# Designing a minibinder against a DksA-type zinc finger protein

The target was a DksA-type zinc finger protein from Aeromonas.

Target sequence: MCELSEARLIEWRRRLESLWAEARAELVARMEATQVGEMGPELAQCDTEQLISIGQRLLPNQSAPLTARLLHVEAALCQMELGLYGLCADCEEPLSVAALDQDPALQRCPRCESRYRKGNHAHEL

Starting binder: SQFRYIYEVLKRIVEEGGFSTSEARKAVRQAKAFIRYNRGYASDSEDERLIREIESLIEEIERALQ

The two are predicted to dock like this:
């Protein structure tokens, strides 16, 4: 009945937490590579807003994909904490299990995503 | 949209009380995380207004948390 959904939520959360850690670590590593001094202890204390601000200053075109990934994963983890995960952020219809298995950070159904992609594309790489 | 859900959570914290400092900080972190990614998808005036109200409530809660 719901056991597939419950088991999937546990696995999706584990994947999201891993993805979050990877995205944050890569962003921090890129920042450290552009500096001579040690930034690790200071960066370890930064929240996401601070990391975005530092990244925009130090890595203006390199940080955008990494911060976008970090924000995307954080939004999905936030939905889990709120009990909203698996629902489209706009129309609130259930997202397909297959789509979430492919991208556990998915926020929107294809219809809502298509509407925004025509007008509000993420930064082009 | 889920912007309305986020707004209602924060409004409840401000207006009803009975939330711990930890719960209020968590709600603020969650609201910030949601809008940082999702504000670019706001497509109508209702979502834009909700985002502004969410940001106002965040500031109010943060001031109360000192």
């Amino acid at each position: 009945m719901c056991e597939l959904s419950e088991a999937r939520l546990i696995e999706w959360r584990r994947r999201l937490e891993s993805l979050w850690a990877e995205a944050r670590a890569e962003l921090v590593a890129r920042m450290e590579a552009t500096q001579v001094g040690e930034m690790g202890p200071e960066l370890a204390q930064c929240d996401t807003e601070q990391l975005i601000s530092i990244g925009q200053r130090l890595l203006p075109n390199q940080s955008a994909p990494l911060t976008a990934r970090l924000l995307h994963v954080e939004a999905a983890l936030c939905q889990m904490e709120l009990g909203l995960y698996g629902l489209c952020a706009d129309c609130e219809e259930p997202l397909s299990v297959a789509a979430l298995d492919q991208d556990p950070a998915l926020q929107r159904c294809p219809r809502c995503e298509s509407r925004y992609r025509k007008g509000n594309h993420a930064h082009e790489l | 949209s889920q912007f309305r859900y986020i707004y209602e959570v924060l409004k409840r914290i401000v207006e009803e009380g009975g939330f711990s400092t930890s719960e209020a900080r968590k709600a603020v972190r969650q609201a910030k995380a949601f809008i940082r990614y999702n504000r670019g998808y706001a497509s109508d005036s209702e979502d834009e207004r909700l985002i502004r109200e969410i940001e106002s409530l965040i500031e109010e809660i943060e001031r109360a948390l000192q």

Every structure and effect described here was predicted, and none rests on a binding measurement.

## The binder's first two helices

The first step combined the binder mutations Gln2→Trp and Arg36→Thr. Gln2 had hydrogen-bonded to target Gln79 and the backbone of Leu87 and Ala89, while Arg36 had formed a salt bridge with target Glu49 and touched Leu71. Computed binding went down sharply, and no reliable binding mode emerged. Either loss of polar contacts could have been responsible.

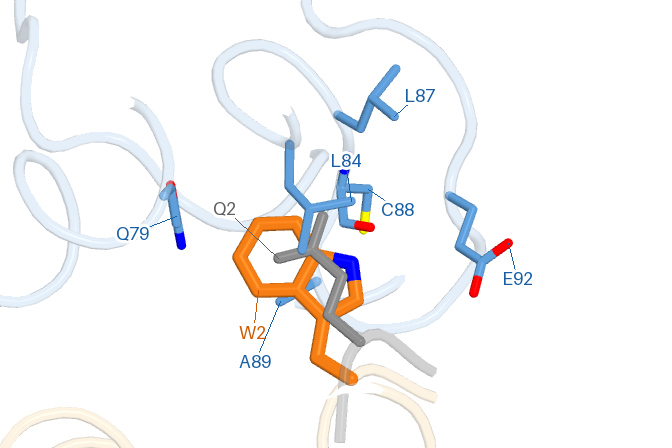
Gln2→Trp near target Gln79, Leu87 and Ala89, with the old side chain gray, the new one orange and target residues blue. These views use one predicted model apiece and draw its polar contacts as dashes; the text goes by what most predictions agree on, which may be fewer bonds.

Next came Tyr5→Arg and Gln30→Tyr. Tyr5 had rested on target Leu82 and Leu84, and Gln30 had touched target Cys78 and Leu82 while hydrogen-bonding to Glu81. Computed binding held about level, so the starting design remained the current lead. Arg5 kept target Leu84 and paired with Glu92, while Tyr30 lay against target Leu77, Cys78 and Glu81. Gains and losses may have cancelled.

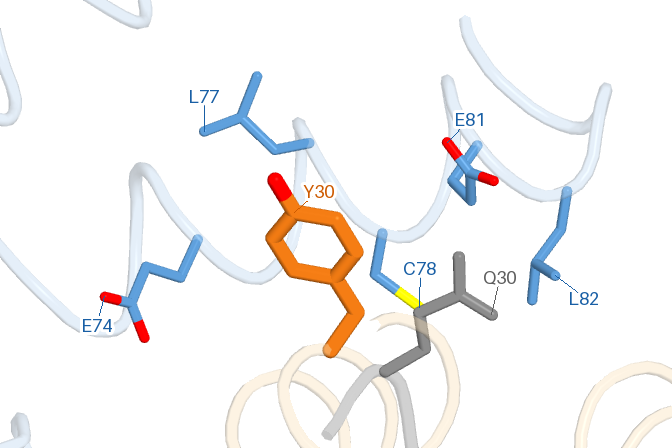
Gln30→Tyr beside target Leu77, Cys78, Glu81 and Leu82.

Ala33→Leu and Phe34→Leu changed binder residues that lay against target Glu74 and Gln79, respectively. The pair underperformed badly in silico. Leu33 still touched target Glu74, but Leu34 met Ala75 and Cys78 in place of Gln79. Losing the flat ring or adding bulk next door may have spoiled the fit.

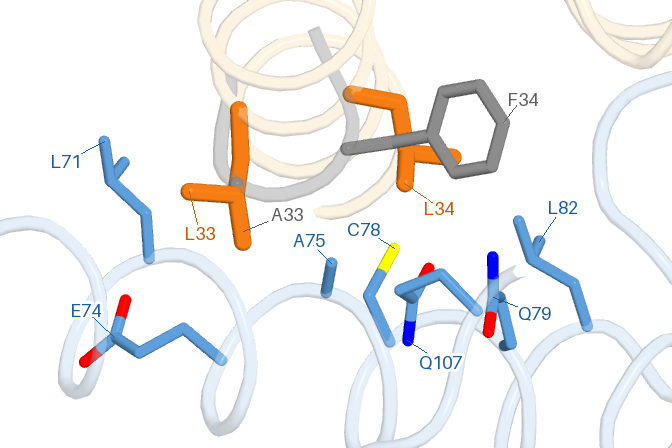
Ala33→Leu and Phe34→Leu opposite target Glu74, Ala75, Cys78 and Gln79.

## The surface around target His72

Gln30→Leu was tried with Tyr37→Asp. Gln30 had contacted target Cys78, Glu81 and Leu82; Tyr37 had covered target Leu71, His72, Ala75 and Gln107, hydrogen-bonding to the histidine. Computed binding went far down, and the binder could not be placed with confidence. Aspartate was perhaps too short to fill the ring's place.

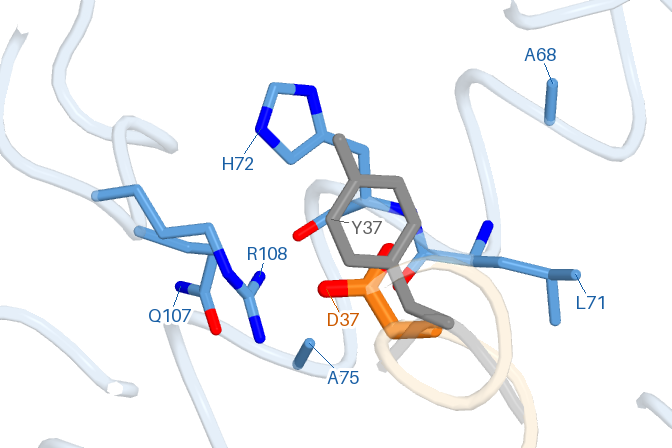
Tyr37→Asp near target Leu71, His72 and Gln107, with the variant laid onto the earlier pose.

The following step paired Ser1→Asn with Tyr37→Asn, altering a terminus that only grazed target Ala89, Asp90 and Glu92, and the ring beside target His72. This variant underperformed by a wide margin in silico. Its placement was uncertain, but asparagine is neutral and as short as aspartate, suggesting that reach mattered more than charge.

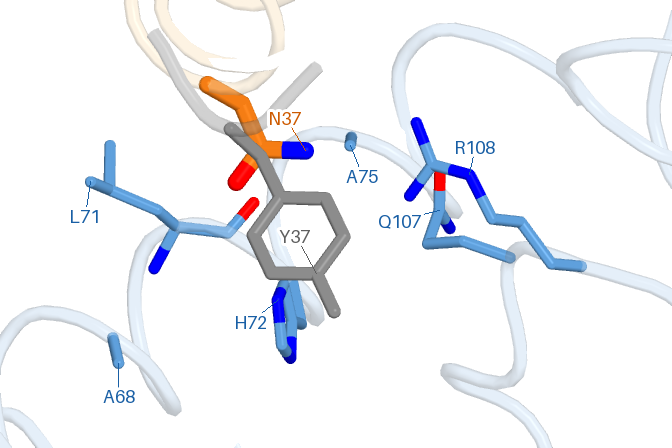
Tyr37→Asn beside target His72, Ala75 and Gln107.

Tyr37→Glu replaced the same ring, accompanied by Ser43→Thr at a loop position with no lasting target contact. Computed binding went up, and this design became the current lead. Glu37 retained the hydrogen bond to target His72 and contact with Ala75 and Gln107, plausibly because it is one carbon longer than aspartate. Elsewhere, binder Tyr5 gained a hydrogen bond to target Glu92, and binder Asp47 no longer sat near the like-charged target Asp90. Thr43 made no steady contact, though neither mutation was tested alone.

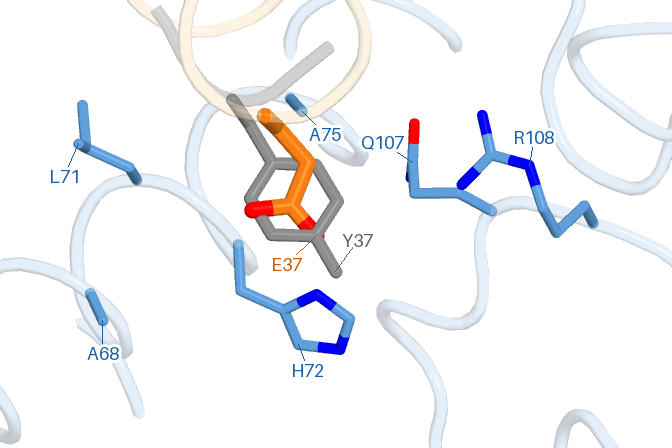
Tyr37→Glu beside target His72, Ala75 and Gln107.

## Target Leu82, Leu84 and their neighbors

On that background came Tyr5→His and Glu60→Arg. Tyr5 had touched target Leu84 and Glu92, whereas Glu60, in the binder's third helix, had no regular partner. The variant underperformed in silico. His5 kept the Leu84 contact and hydrogen-bonded to target Glu92 but no longer packed against it, so the smaller ring may have covered too little surface.

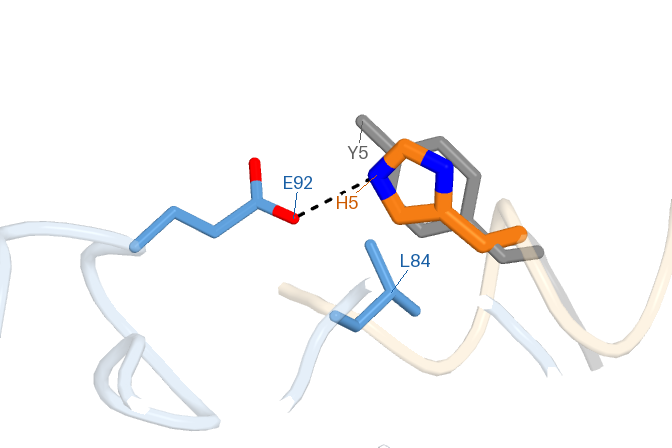
Tyr5→His with target Leu84 and Glu92.

Arg29→Gln and Gln30→Leu followed. In the current lead, Arg29 merely brushed target Glu74, and Gln30 touched only target Cys78. The pair outperformed that design in silico and was carried forward. Gln29 had no stable target contact, while Leu30 nestled against target Cys78, Glu81 and Leu82. A nonpolar side chain probably suited this partly greasy patch, although removing the arginine may also have contributed.

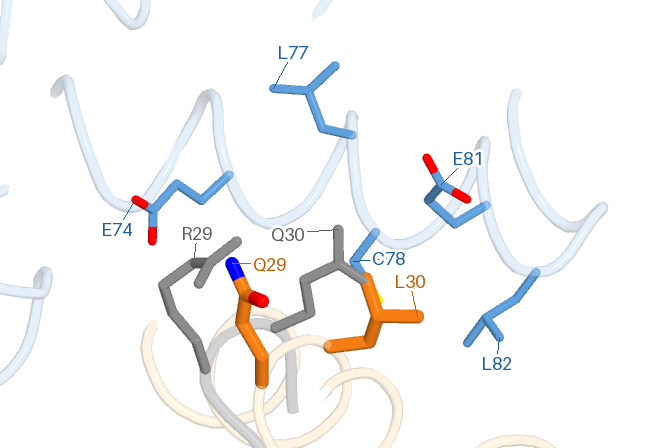
Arg29→Gln and Gln30→Leu near target Glu74, Cys78, Glu81 and Leu82.

Tyr5→His, at the contact with target Leu84 and Glu92, was then combined with Glu53→Gln, a third-helix position lacking steady contacts. Computed binding went down. Histidine again preserved the hydrogen bond to target Glu92 but lost the packing, making it the likelier cause.

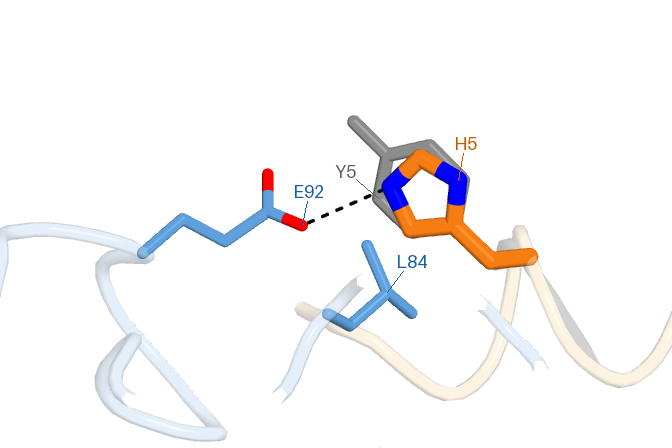
Tyr5→His next to target Leu84 and Glu92.

## Along the binder's second helix

The next step made Ile6→Val and Arg36→Glu. Ile6 had scarcely reached target Cys78 and Leu82; Arg36 had paired with target Glu49 and leaned on Leu71. Computed binding went down steeply, leaving no dependable model of the complex. Repulsion between the new glutamate and target Glu49 was a plausible cause.

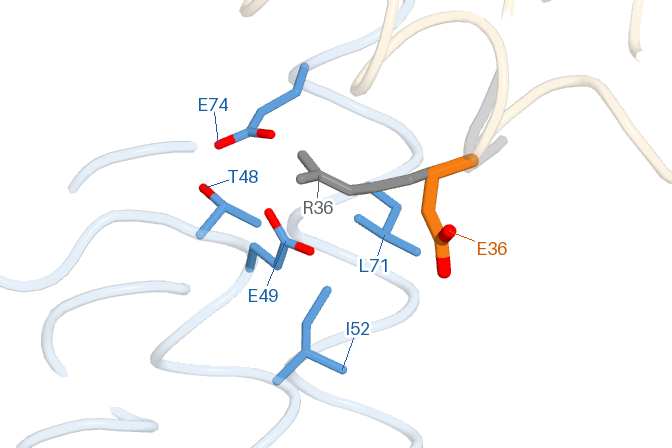
Arg36→Glu near target Glu49 and Leu71, with the variant laid onto the earlier pose.

Arg36→Gln changed the same partner of target Glu49 and Leu71, alongside Tyr5→His at target Leu84 and Glu92. Computed binding was essentially unchanged, and the current lead stayed. His5 behaved as before, and Gln36 kept target Leu71 without the salt bridge, which therefore seemed dispensable here. The contacts did not explain why histidine brought no net cost this time.

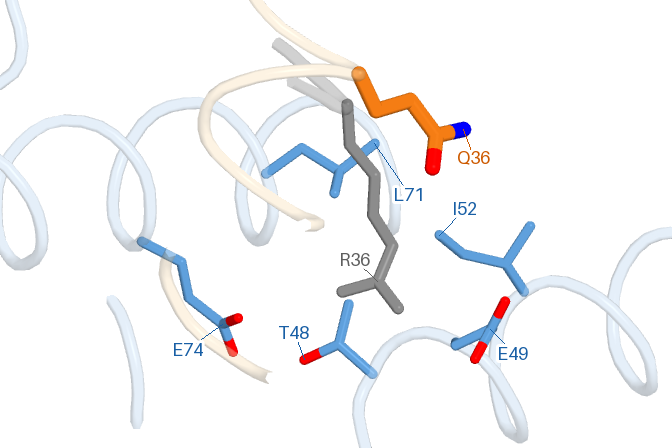
Arg36→Gln beside target Glu49 and Leu71.

Ala33→Leu was next paired with Phe34→Val. Ala33 had touched target Glu74, and Phe34 had lain on target Cys78 and Gln79. In silico, the variant greatly underperformed. The binder shifted, with Leu33 meeting target Leu71, Glu74 and Ala75 while Val34 lost steady contact. Valine probably lacked the ring's reach, and leucine may have displaced the helix.

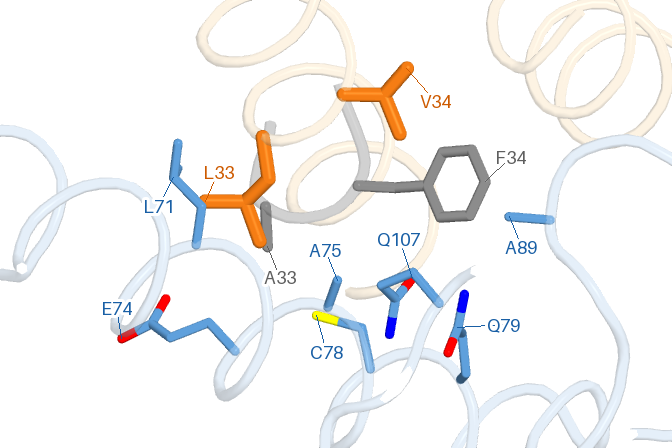
Ala33→Leu and Phe34→Val opposite target Leu71, Glu74, Cys78 and Gln79.

Another step introduced Glu37→Asp and Gly40→Pro. Glu37 had touched target Leu71, Ala75 and Gln107 and hydrogen-bonded to both the side chain and backbone of His72; Gly40 had no consistent target contact. Computed binding went down heavily. Asp37 kept target Leu71 and the His72 side chain but lost the rest, again suggesting insufficient length. Pro40 did not engage the target, but proline can distort a helix and may have shared the blame.

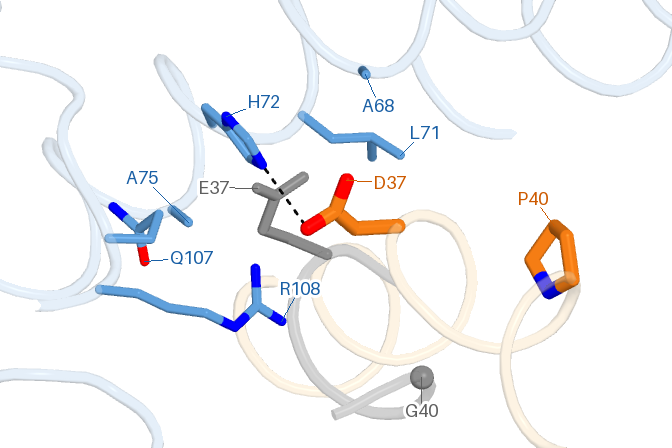
Glu37→Asp and Gly40→Pro with target Leu71, His72, Ala75 and Gln107.

Lys32→Met and Arg36→Leu replaced binder residues that each formed a salt bridge with target Glu49. The result underperformed the current lead in silico. In a shifted pose, Met32 only skimmed target Glu49, while Leu36 touched both it and Leu71. Nonpolar side chains were presumably poor company for that carboxylate.

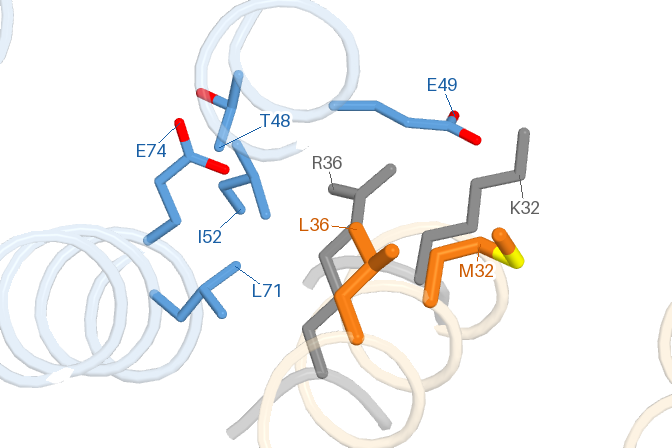
Lys32→Met and Arg36→Leu near target Glu49 and Leu71.

Phe34→Ile came with Asn38→Tyr. Phe34 had covered target Cys78 and Gln79, and Asn38 had hydrogen-bonded to target Gln107 and Arg108. Computed binding went down a long way. The binder moved, Tyr38 engaged target Arg108 and Tyr116 but not Gln107, and Ile34 found no steady partner. This fitted a preference for a ring at binder position 34, though the bulky tyrosine could also have forced the move.

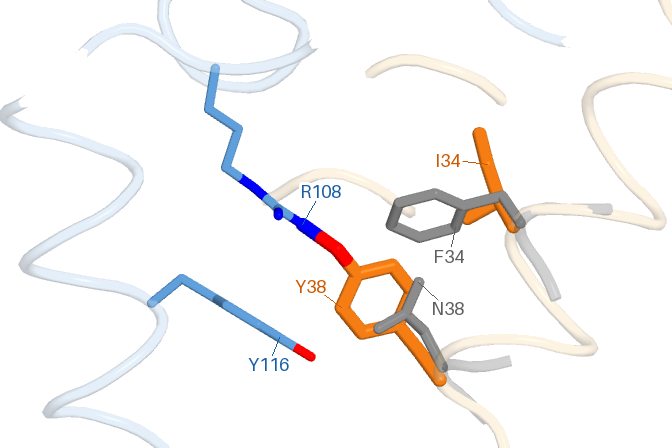
Asn38→Tyr and Phe34→Ile with target Arg108 and Tyr116, the old binder laid onto the new pose.

Arg4→Gln and Arg36→Val altered the binder's salt-bridge partners for target Glu92 and Glu49, respectively. This design underperformed severely in silico. The pose changed, Gln4 made no lasting contact, and Val36 kept only target Leu71. Losing both charge pairs may have been too much, and valine, like threonine, is short and favors helices less than arginine does.

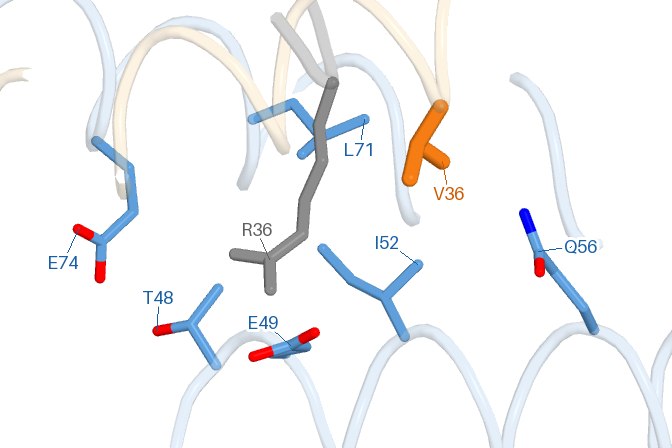
Arg36→Val near target Glu49, Ile52 and Leu71.

## The whole interface

The best design carried Arg29→Gln, Gln30→Leu, Tyr37→Glu and Ser43→Thr. It far outperformed the starting binder in silico, and its interface was predicted with confidence.

Final binder: SQFRYIYEVLKRIVEEGGFSTSEARKAVQLAKAFIRENRGYATDSEDERLIREIESLIEEIERALQ

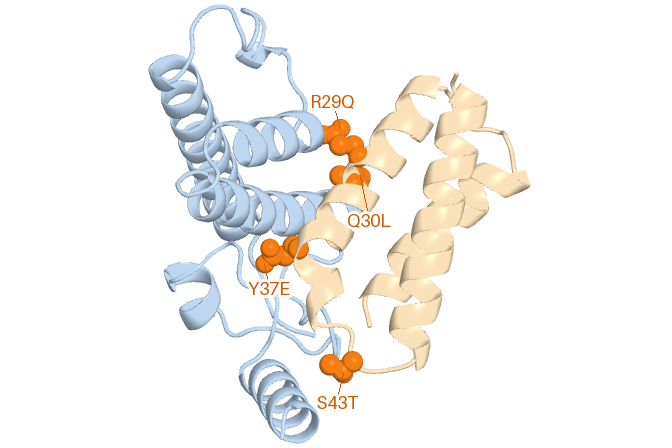
The final complex, with the target pale blue, the binder pale orange and side chains that differ from the start as orange spheres.

Along the binder's second helix, the predictions favored leucine at 30 against target Cys78 and Leu82, a small Ala33 beside an aromatic Phe34, and a glutamate at 37 long enough to span target His72, Ala75 and Gln107. Long polar side chains suited the area around target Glu49, where binder Lys32 and Arg36 formed salt bridges and Gln36 was tolerated. Binder Asn38 hydrogen-bonded to target Gln107 and Arg108, while binder Tyr41 and Thr43 rested on target Tyr116. In the first helix, the favored design used Gln2 to bond to the target's backbone, Arg4 to pair with target Glu92, and Tyr5 to cover target Leu84 and Glu92.

The predictions disfavored designs with aspartate or asparagine at binder position 37, aliphatic replacements for Phe34, tryptophan at 2, and acidic, beta-branched or nonpolar residues at 36. Histidine at 5 usually fared worse too. Because the mutations came in pairs, each of these single-position preferences remained an inference.